Biochemist: The target is a DUF4145 domain-containing protein from Kouleothrix sp.

Target sequence: MLNFKRLTTTNWLEADETSKLFGRVSPDGTFVAMTGEDWLEFILTPKLAAIVPSEVHDLFEVARGALAYGYFFYPLYTLATEQLFRVVDAAVTHKSHQCGLSRERTFNNRINALVRHGVIPQSDADKWHAIRQLRNRASHSTSQSIFTPGITMTFLEGIVADINALFSDP

Starting minibinder: MKVEDSKLKGAEDLFVEKDPKLNILRAYPRDGSGIAGIVDFKKGKVEVFDFRTGKIYEYELSEEELKNLTAEDLLELIERVQ

A model of the two together, with the target as the first chain:
């Protein structure tokens, strides 16, 4: 594991050295490190639908901010992941309230109620229950100190799809 | 085999992360599927992690299979879970 960046007045706008380990593969198999501009374009592509409540949009924007600046300070990816869980929790809470199910107090109980009332298809129930577990299962056993940009981006893309589906018209 | 020496031919649709300390490579399809492939060169296996369900699928690979692993091979393993 590379050493974590120690912020200074002269390096705070420089790419984190660990960012060189994330990138894409050209057609011939050659690794190409992601640039900050490529990364920003990538994290801005998933979009919450306009019908999703504004509180969820606001929390999501904080997560995207943490992801964007993770290019400069790699430990932010762990905080972005934690914020994405707050986004999911807020979305489920808002949907439960919209459906008159606000008596349930926990994420899992809200999911159970939404499934029971047909708002979440039974086929999706396991997916929703697993969301809280994904952070703990996202990395190899020996790399648990921070989330990587790839893991965090994959989680972001998945929850945008799930949240948009949750608020879509019947 | 070392992660630094690996090349995933035909991998234009993947994002990758190299971890030289653990000697692993993580690959992510560009399509937003919520699935990652993790190639462990030390243990000789590929794990397919489905972030949306939390399920993990494991595939043991020989040294020859790891040496010859292509992006299409890895994508095929990823697609088997969806």
């Amino acid at each position: 594991m590379l050493n974590f960046k120690r912020l200074t007045t002269t390096n705070w706008l420089e790419a984190d050295e660990t960012s060189k380990l994330f990138g894409r593969v050209s057609p011939d198999g050659t690794f190409v490190a992601m640039t900050g501009e490529d990364w920003l374009e990538f994290i801005l592509t998933p979009k919450l639908a306009a019908i999703v409540p504004s509180e969820v949009h606001d929390l999501f924007e904080v997560a995207r901010g943490a992801l964007a600046y993770g290019y400069f300070f790699y430990p932010l990816y762990t905080l972005a992941t934690e914020q994405l869980f707050r986004v999911v929790d807020a979305a489920v809470t808002h949907k439960s309230h919209q459906c008159g199910l606000s008596r349930e107090r926990t994420f899992n109980n809200r999911i159970n109620a939404l499934v029971r009332h047909g708002v979440i298809p039974q086929s999706d129930a396991d997916k929703w229950h697993a969301i809280r577990q994904l952070r703990n299962r996202a990395s190899h056993s020996t790399s648990q100190s921070i989330f990587t940009p790839g893991i965090t981006m994959t989680f972001l893309e998945g929850i945008v799809a799930d949240i948009n589906a949750l608020f879509s018209d019947p | 085999m070392k992660v630094e020496d690996s090349k995933l031919k035909g991998a234009e649709d993947l994002f990758v992360e190299k971890d030289p300390k653990l000697n692993i490579l993580r690959a992510y399809p560009r399509d937003g599927s919520g699935i990652a492939g993790i190639v462990d060169f030390k243990k000789g296996k590929v794990e397919v992690f489905d972030f949306r369900t939390g399920k993990i699928y494991e595939y043991e690979l020989s040294e020859e299979e790891l040496k010859n692993l292509t992006a299409e091979d890895l994508l095929e393993l990823i697609e088997r879970v969806q």

Structural biologist: Every structure and binding outcome here is predicted by computation, not measured.

Biochemist: The first trial is V16→N. This valine, on the binder's first strand, hydrogen-bonds backbone to backbone with target G23 and rests against V25. Is the substitution likely to harm binding?

Structural biologist: Yes, likely harmful. The variant has no reliable predicted pose. Asparagine is polar and a poor strand former, so it probably suits neither the valine neighbour nor the backbone pairing.

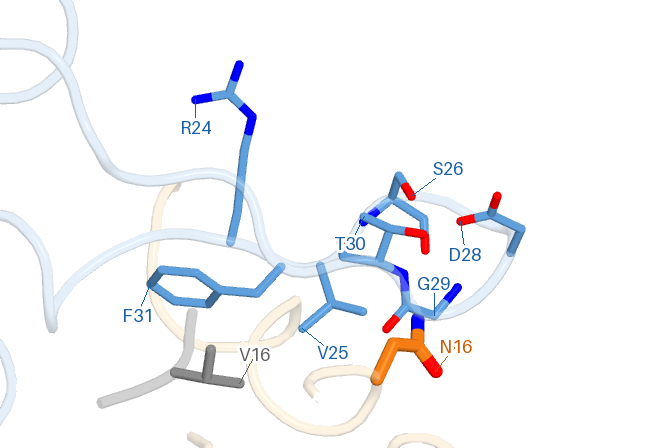
V16→N overlaid on the baseline pose near target R24, V25 and F31, with the old side chain gray, the new one orange and target residues blue. In every panel, a dashed line is a polar contact in that particular model; the text follows the consensus of the predictions, so the two can differ.

Biochemist: Binder Y28, on the second strand, lies against target G150 and I151. Summarise the consequence of Y28→S.

Structural biologist: Predicted binding is essentially unaltered, so the starting design remains the baseline. Serine only grazes target T148, but the binder docks differently, so this says little about the ring's value in the original pose.

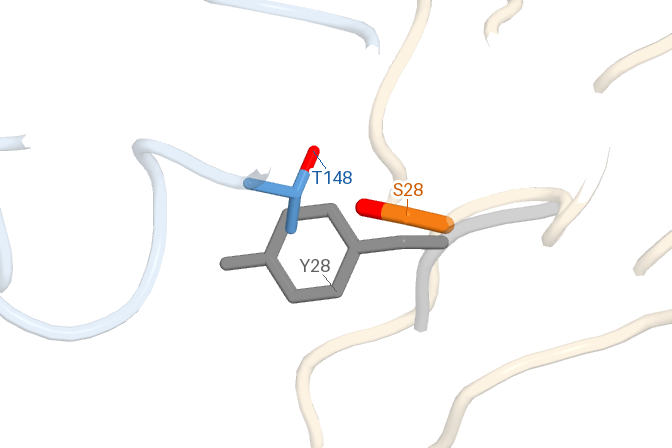
Y28→S near target T148, with the old binder overlaid on the new pose.

Biochemist: Binder F15, on the first strand, nestles among target F22, R24, M34 and F42. Does F15→E gain or lose affinity?

Structural biologist: It loses predicted affinity, and no convincing pose emerges. Despite the nearby arginine, this patch is mostly hydrophobic and is probably a costly place to bury a carboxylate.

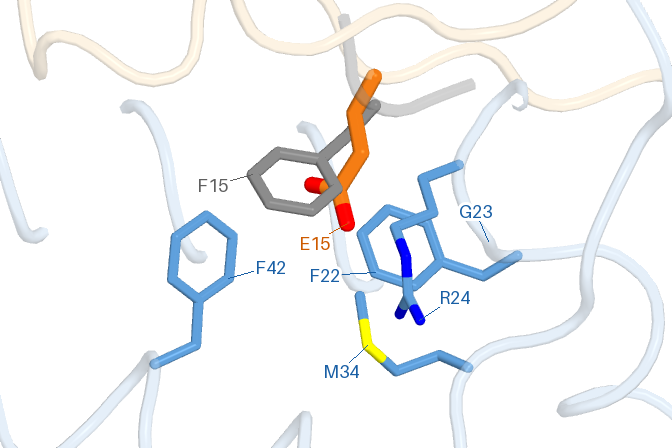
F15→E overlaid on the baseline pose among target F22, R24, M34 and F42.

Biochemist: Next is A11→P + F15→Y + I24→T. In the binder, loop residue A11 touches target V25, F15 fills that same patch, and second-strand I24 has no stable contact. Is this likely to hurt?

Structural biologist: No, likely neutral, and the baseline stands. Tyrosine keeps the ring's contacts and hydrogen-bonds to target R24. Proline just brushes target P27, threonine makes no lasting contact, and binder L14 gains a backbone hydrogen bond with target V25. The patch appears to accept either ring.

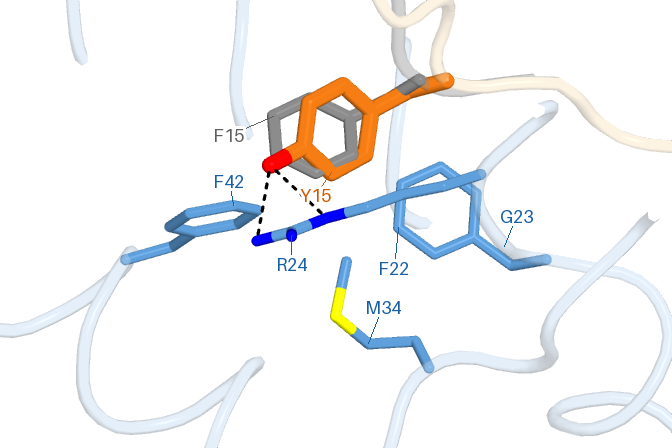
F15→Y among target F22, R24, M34 and F42.

Biochemist: What does G34→N + D40→Q + T53→L do? Binder loop residues G34 and T53 skim the target, G34 at T154 and T53 at K127 and A130. Third-strand D40 has no steady partner.

Structural biologist: Predicted binding is reduced, with no dependable pose. Those faint contacts don't explain the loss, and no single substitution can be blamed.

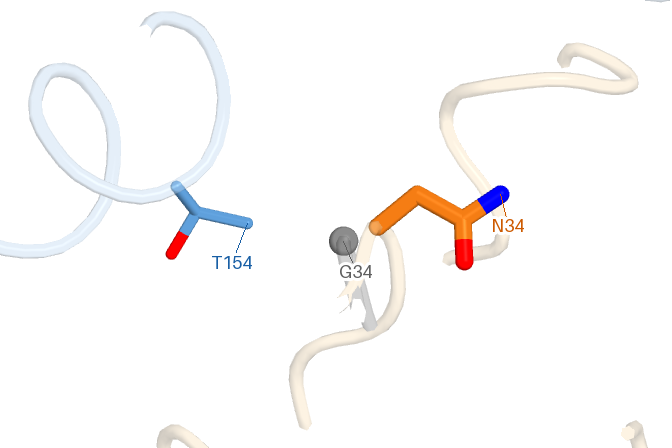
G34→N overlaid on the baseline pose near target T154.

Biochemist: Take S6→A + F15→Y + Y28→F. Binder S6 is a loop residue without a stable contact, F15 sits in its patch around target F22, and Y28 covers target G150 and I151. Does affinity rise or fall?

Structural biologist: It is predicted to rise, and this becomes the baseline. Binder A6 stays uninvolved, Y15 keeps the patch, and F28 also reaches target F22. Target V25 loses binder A11 but gains a backbone hydrogen bond with binder L14. Dropping the hydroxyl at 28 may suit those nonpolar surroundings, though the credit belongs to the set.

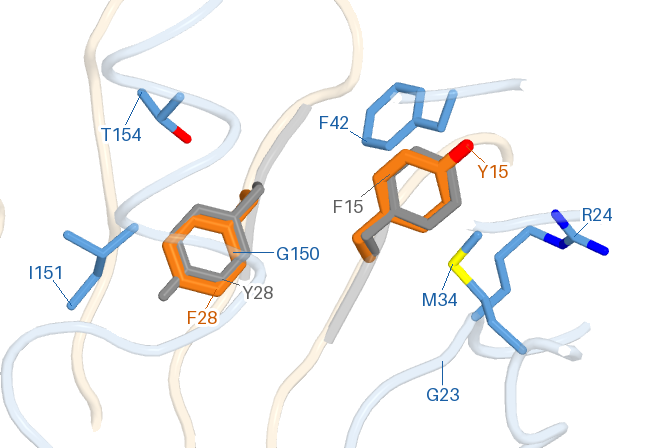
F15→Y and Y28→F near target R24, M34, F42, G150 and I151.

Biochemist: Now G10→L + P20→M + G32→R, all in binder loops. G10 forms a backbone hydrogen bond with target P27, P20 leans on target L21, and G32 grazes target E157. Is harm likely?

Structural biologist: Yes, likely very harmful, and no credible pose remains. Glycine and proline often set a loop's shape, so the loops may be distorted, but the substitutions can't be separated.

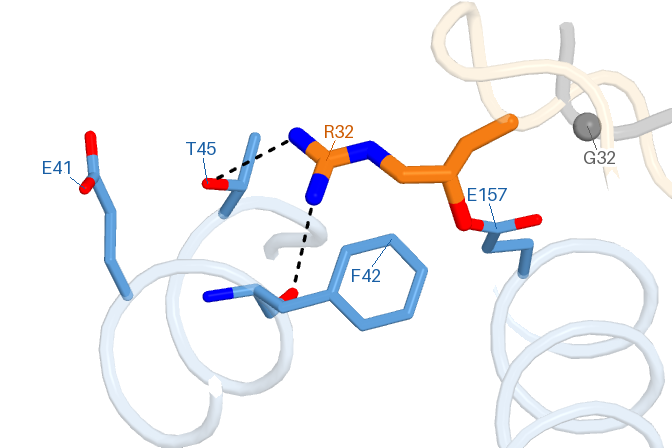
G32→R near target E41, F42, T45 and E157.

Biochemist: Binder L22, in a loop, has no consistent contact in this baseline. Summarise L22→S.

Structural biologist: Modelled binding is about the same, so it isn't adopted. Serine makes no steady contact either, and there is probably little to lose here.

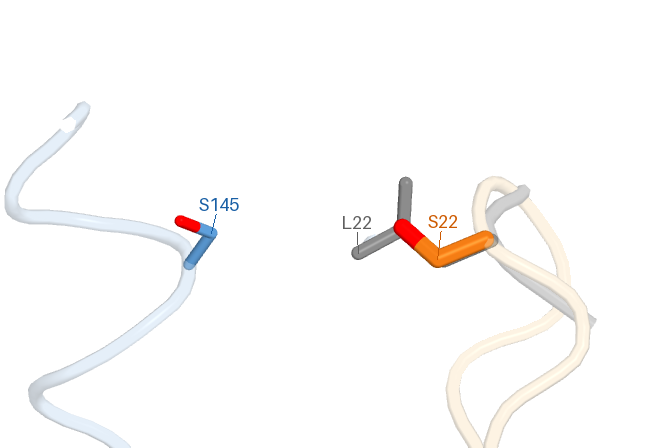
L22→S near target S145.

Biochemist: Binder A36, on the third strand, also lacks a steady contact. Does A36→M gain or lose affinity?

Structural biologist: It gains predicted affinity and is carried forward. Methionine reaches target I151. Its long, flexible, nonpolar side chain probably fills a gap that alanine leaves against that helix.

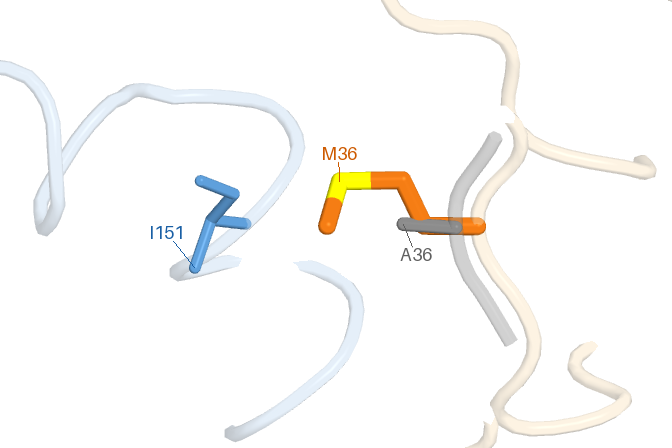
A36→M beside target I151.

Biochemist: Binder E17, on the first strand, lies against target F22 and T148, hydrogen-bonding to T148 and the backbone of G150. Is E17→T likely to be damaging?

Structural biologist: Yes, likely severely. Threonine only brushes target L21 and F22, and the hydrogen bonds vanish. Glutamate seems to have the reach and charge to accept hydrogen bonds at the start of a target helix, where backbone NH groups are exposed.

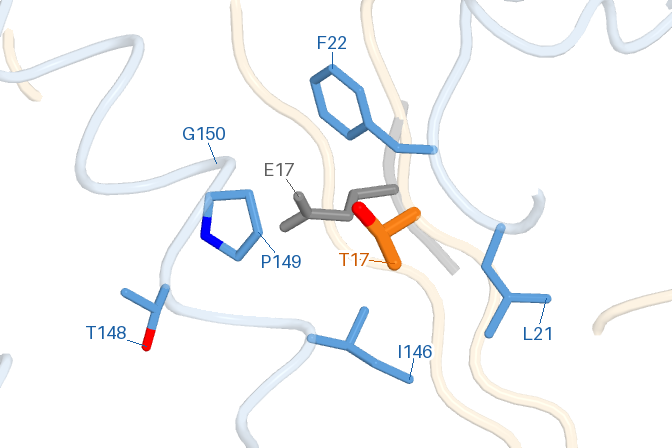
E17→T near target L21, F22, T148 and G150.

Biochemist: Binder F28 contacts target F22, G150 and I151. What follows from F28→I?

Structural biologist: Reduced binding is predicted. Isoleucine keeps F22 and G150 but loses I151. Binder F51 also leaves target I151, and binder Y15 leaves target M34. Binder L22 picks up target T142 and S143, and binder R26 bonds to the backbone of target S141, without making up the loss. In this pose, a flat ring probably covers the surface better than a branched chain.

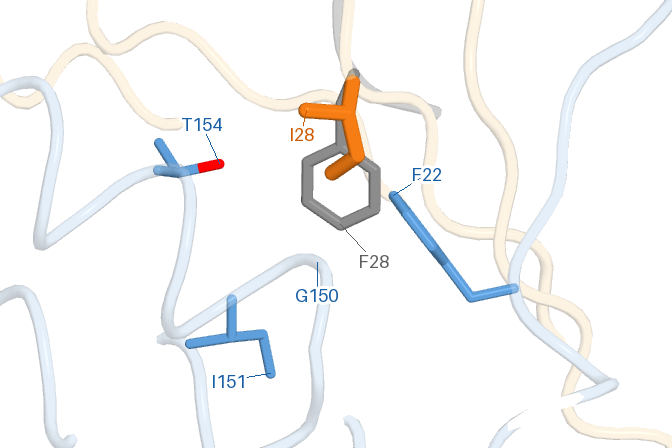
F28→I near target F22, G150, I151 and T154.

Biochemist: Consider L8→I + V16→A + K21→F. Binder loop residues L8 and K21 lightly touch target V25 and M1 respectively. V16 pairs with target G23 and contacts V25 and F31. Is affinity gained or lost?

Structural biologist: Neither; predicted affinity hardly moves, and the baseline stays. Alanine keeps the backbone bond but loses the side-chain packing, while isoleucine grazes target V25 and G29. Binder F21 settles on target M1, binder Y15 and F28 reach target M153, and binder L22 meets target T142. Gains may be offsetting losses.

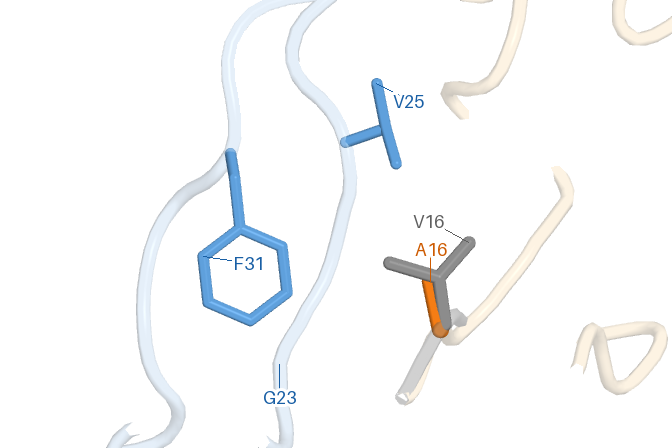
V16→A near target G23, V25 and F31.

Biochemist: Binder G34 makes only a glancing contact with target T154. Is G34→Q likely to be harmful?

Structural biologist: No, likely beneficial, and it joins the baseline. Glutamine hydrogen-bonds to the backbone of T154. Binder A11 regains target V25, while binder K9, L14 and F51 lose contacts with target D28, V25 and L134 respectively. Glutamine's reach plausibly explains the gain, although the shorter asparagine appeared only alongside other substitutions and offers no clean comparison.

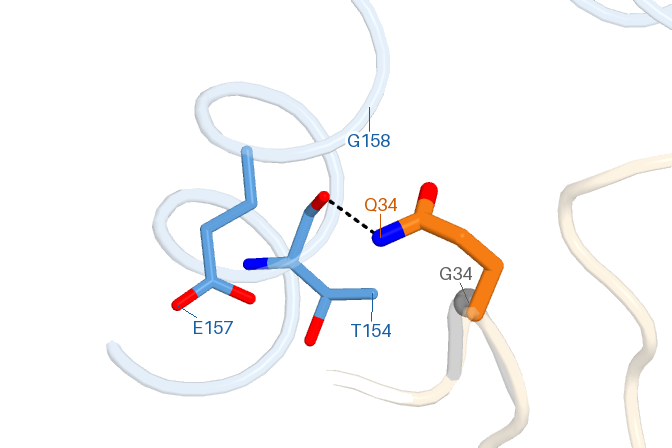
G34→Q near target T154, E157 and G158.

Biochemist: Summarise G37→V + R52→Q. Binder G37, on the third strand, has no stable contact, and loop residue R52 shares a backbone hydrogen bond with target K127.

Structural biologist: Predicted binding is enhanced, making this the baseline. Valine has no steady contact, and glutamine only skims target D124 and K127. Binder L8 now meets target V25, and binder L22 meets target T142 and S143. Binder K7, G10 and V16 lose contacts with target G29, P27 and V25 respectively. Valine may stabilise the strand, and glutamine removes a positive charge near K127, but neither effect is isolated.

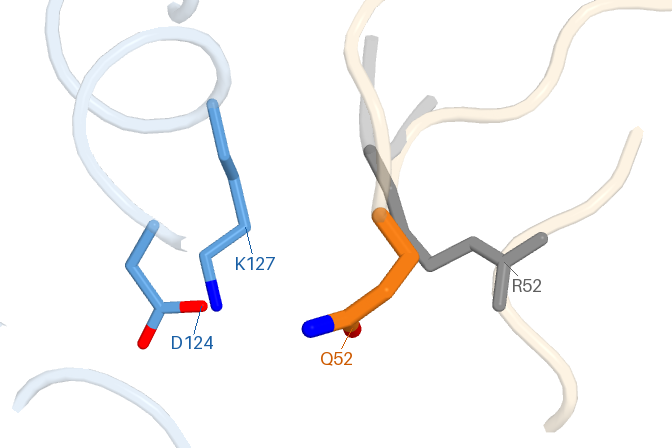
R52→Q near target D124 and K127.

Biochemist: Binder E17 still touches target F22 and bonds to T148 and the G150 backbone. Does E17→W gain or lose affinity?

Structural biologist: It loses a great deal of predicted affinity, with no trustworthy pose. Tryptophan is bulky and, like threonine, probably cannot reproduce the carboxylate's hydrogen bonds.

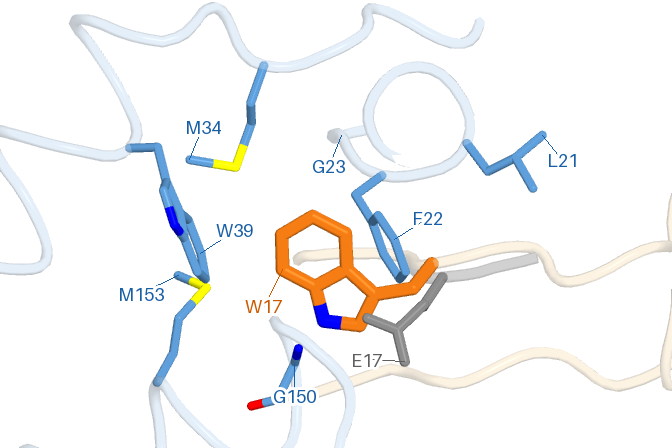
E17→W near target L21, F22, G150 and M153.

Biochemist: Binder I24, on the second strand, just brushes target S141. Is I24→V likely to hurt?

Structural biologist: No, likely neutral, so the baseline is kept. Valine brushes S141 too, though binder F28 loses target F22. Trimming so marginal a side chain appears to matter little.

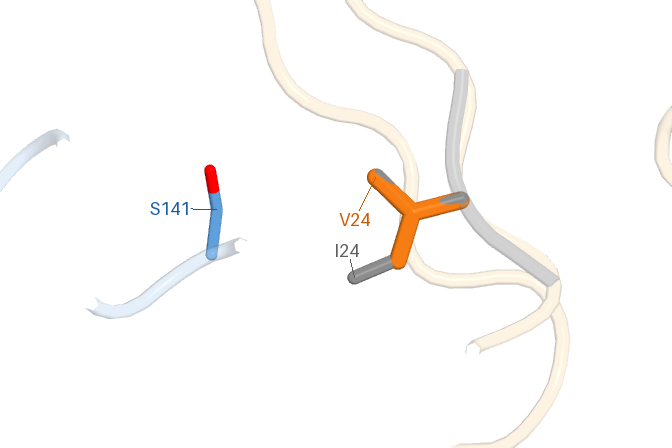
I24→V near target S141.

Biochemist: Which design is best overall?

Structural biologist: The one carrying S6→A + F15→Y + Y28→F + G34→Q + A36→M + G37→V + R52→Q. It is predicted to bind far better than the starting design, with a confidently modelled interface.

Final sequence: MKVEDAKLKGAEDLYVEKDPKLNILRAFPRDGSQIMVIVDFKKGKVEVFDFQTGKIYEYELSEEELKNLTAEDLLELIERVQ

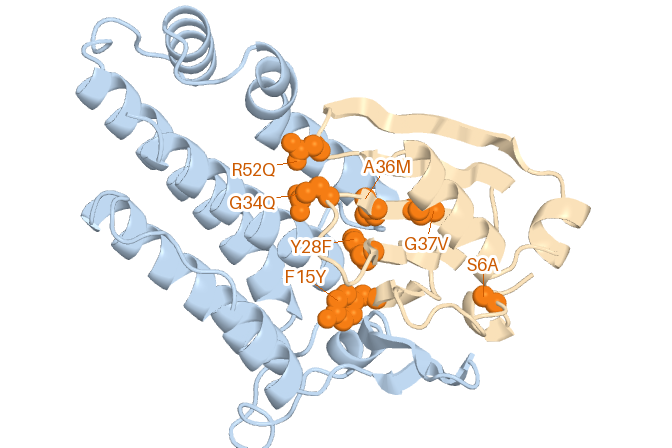
The whole final complex, with the target pale blue, the binder pale orange and side chains that differ from the start as orange spheres.

Biochemist: What does this target want from a binder?

Structural biologist: The predictions favor a strand that pairs with the target's backbone, through binder V16 to target G23 and binder K18 to target L21. Along it, they favor an aromatic ring at 15 against target F22 and M34, a compact nonpolar residue at 16, and above all glutamate at 17, bonded to target T148 and G150.

Against the target's helices, they favor phenylalanine at binder 28 and methionine at 36 around target I151, with glutamine at 34 bonded to target T154. The final model also sets binder F49, F51 and I56 against target L134, and gives binder E47 and E58 salt bridges to target R137, though no trial tests those positions.

They disfavor glutamate at binder 15, asparagine at 16, threonine or tryptophan at 17, and isoleucine at 28. They also counsel against replacing the loop glycines at 10 and 32 together with the proline at 20.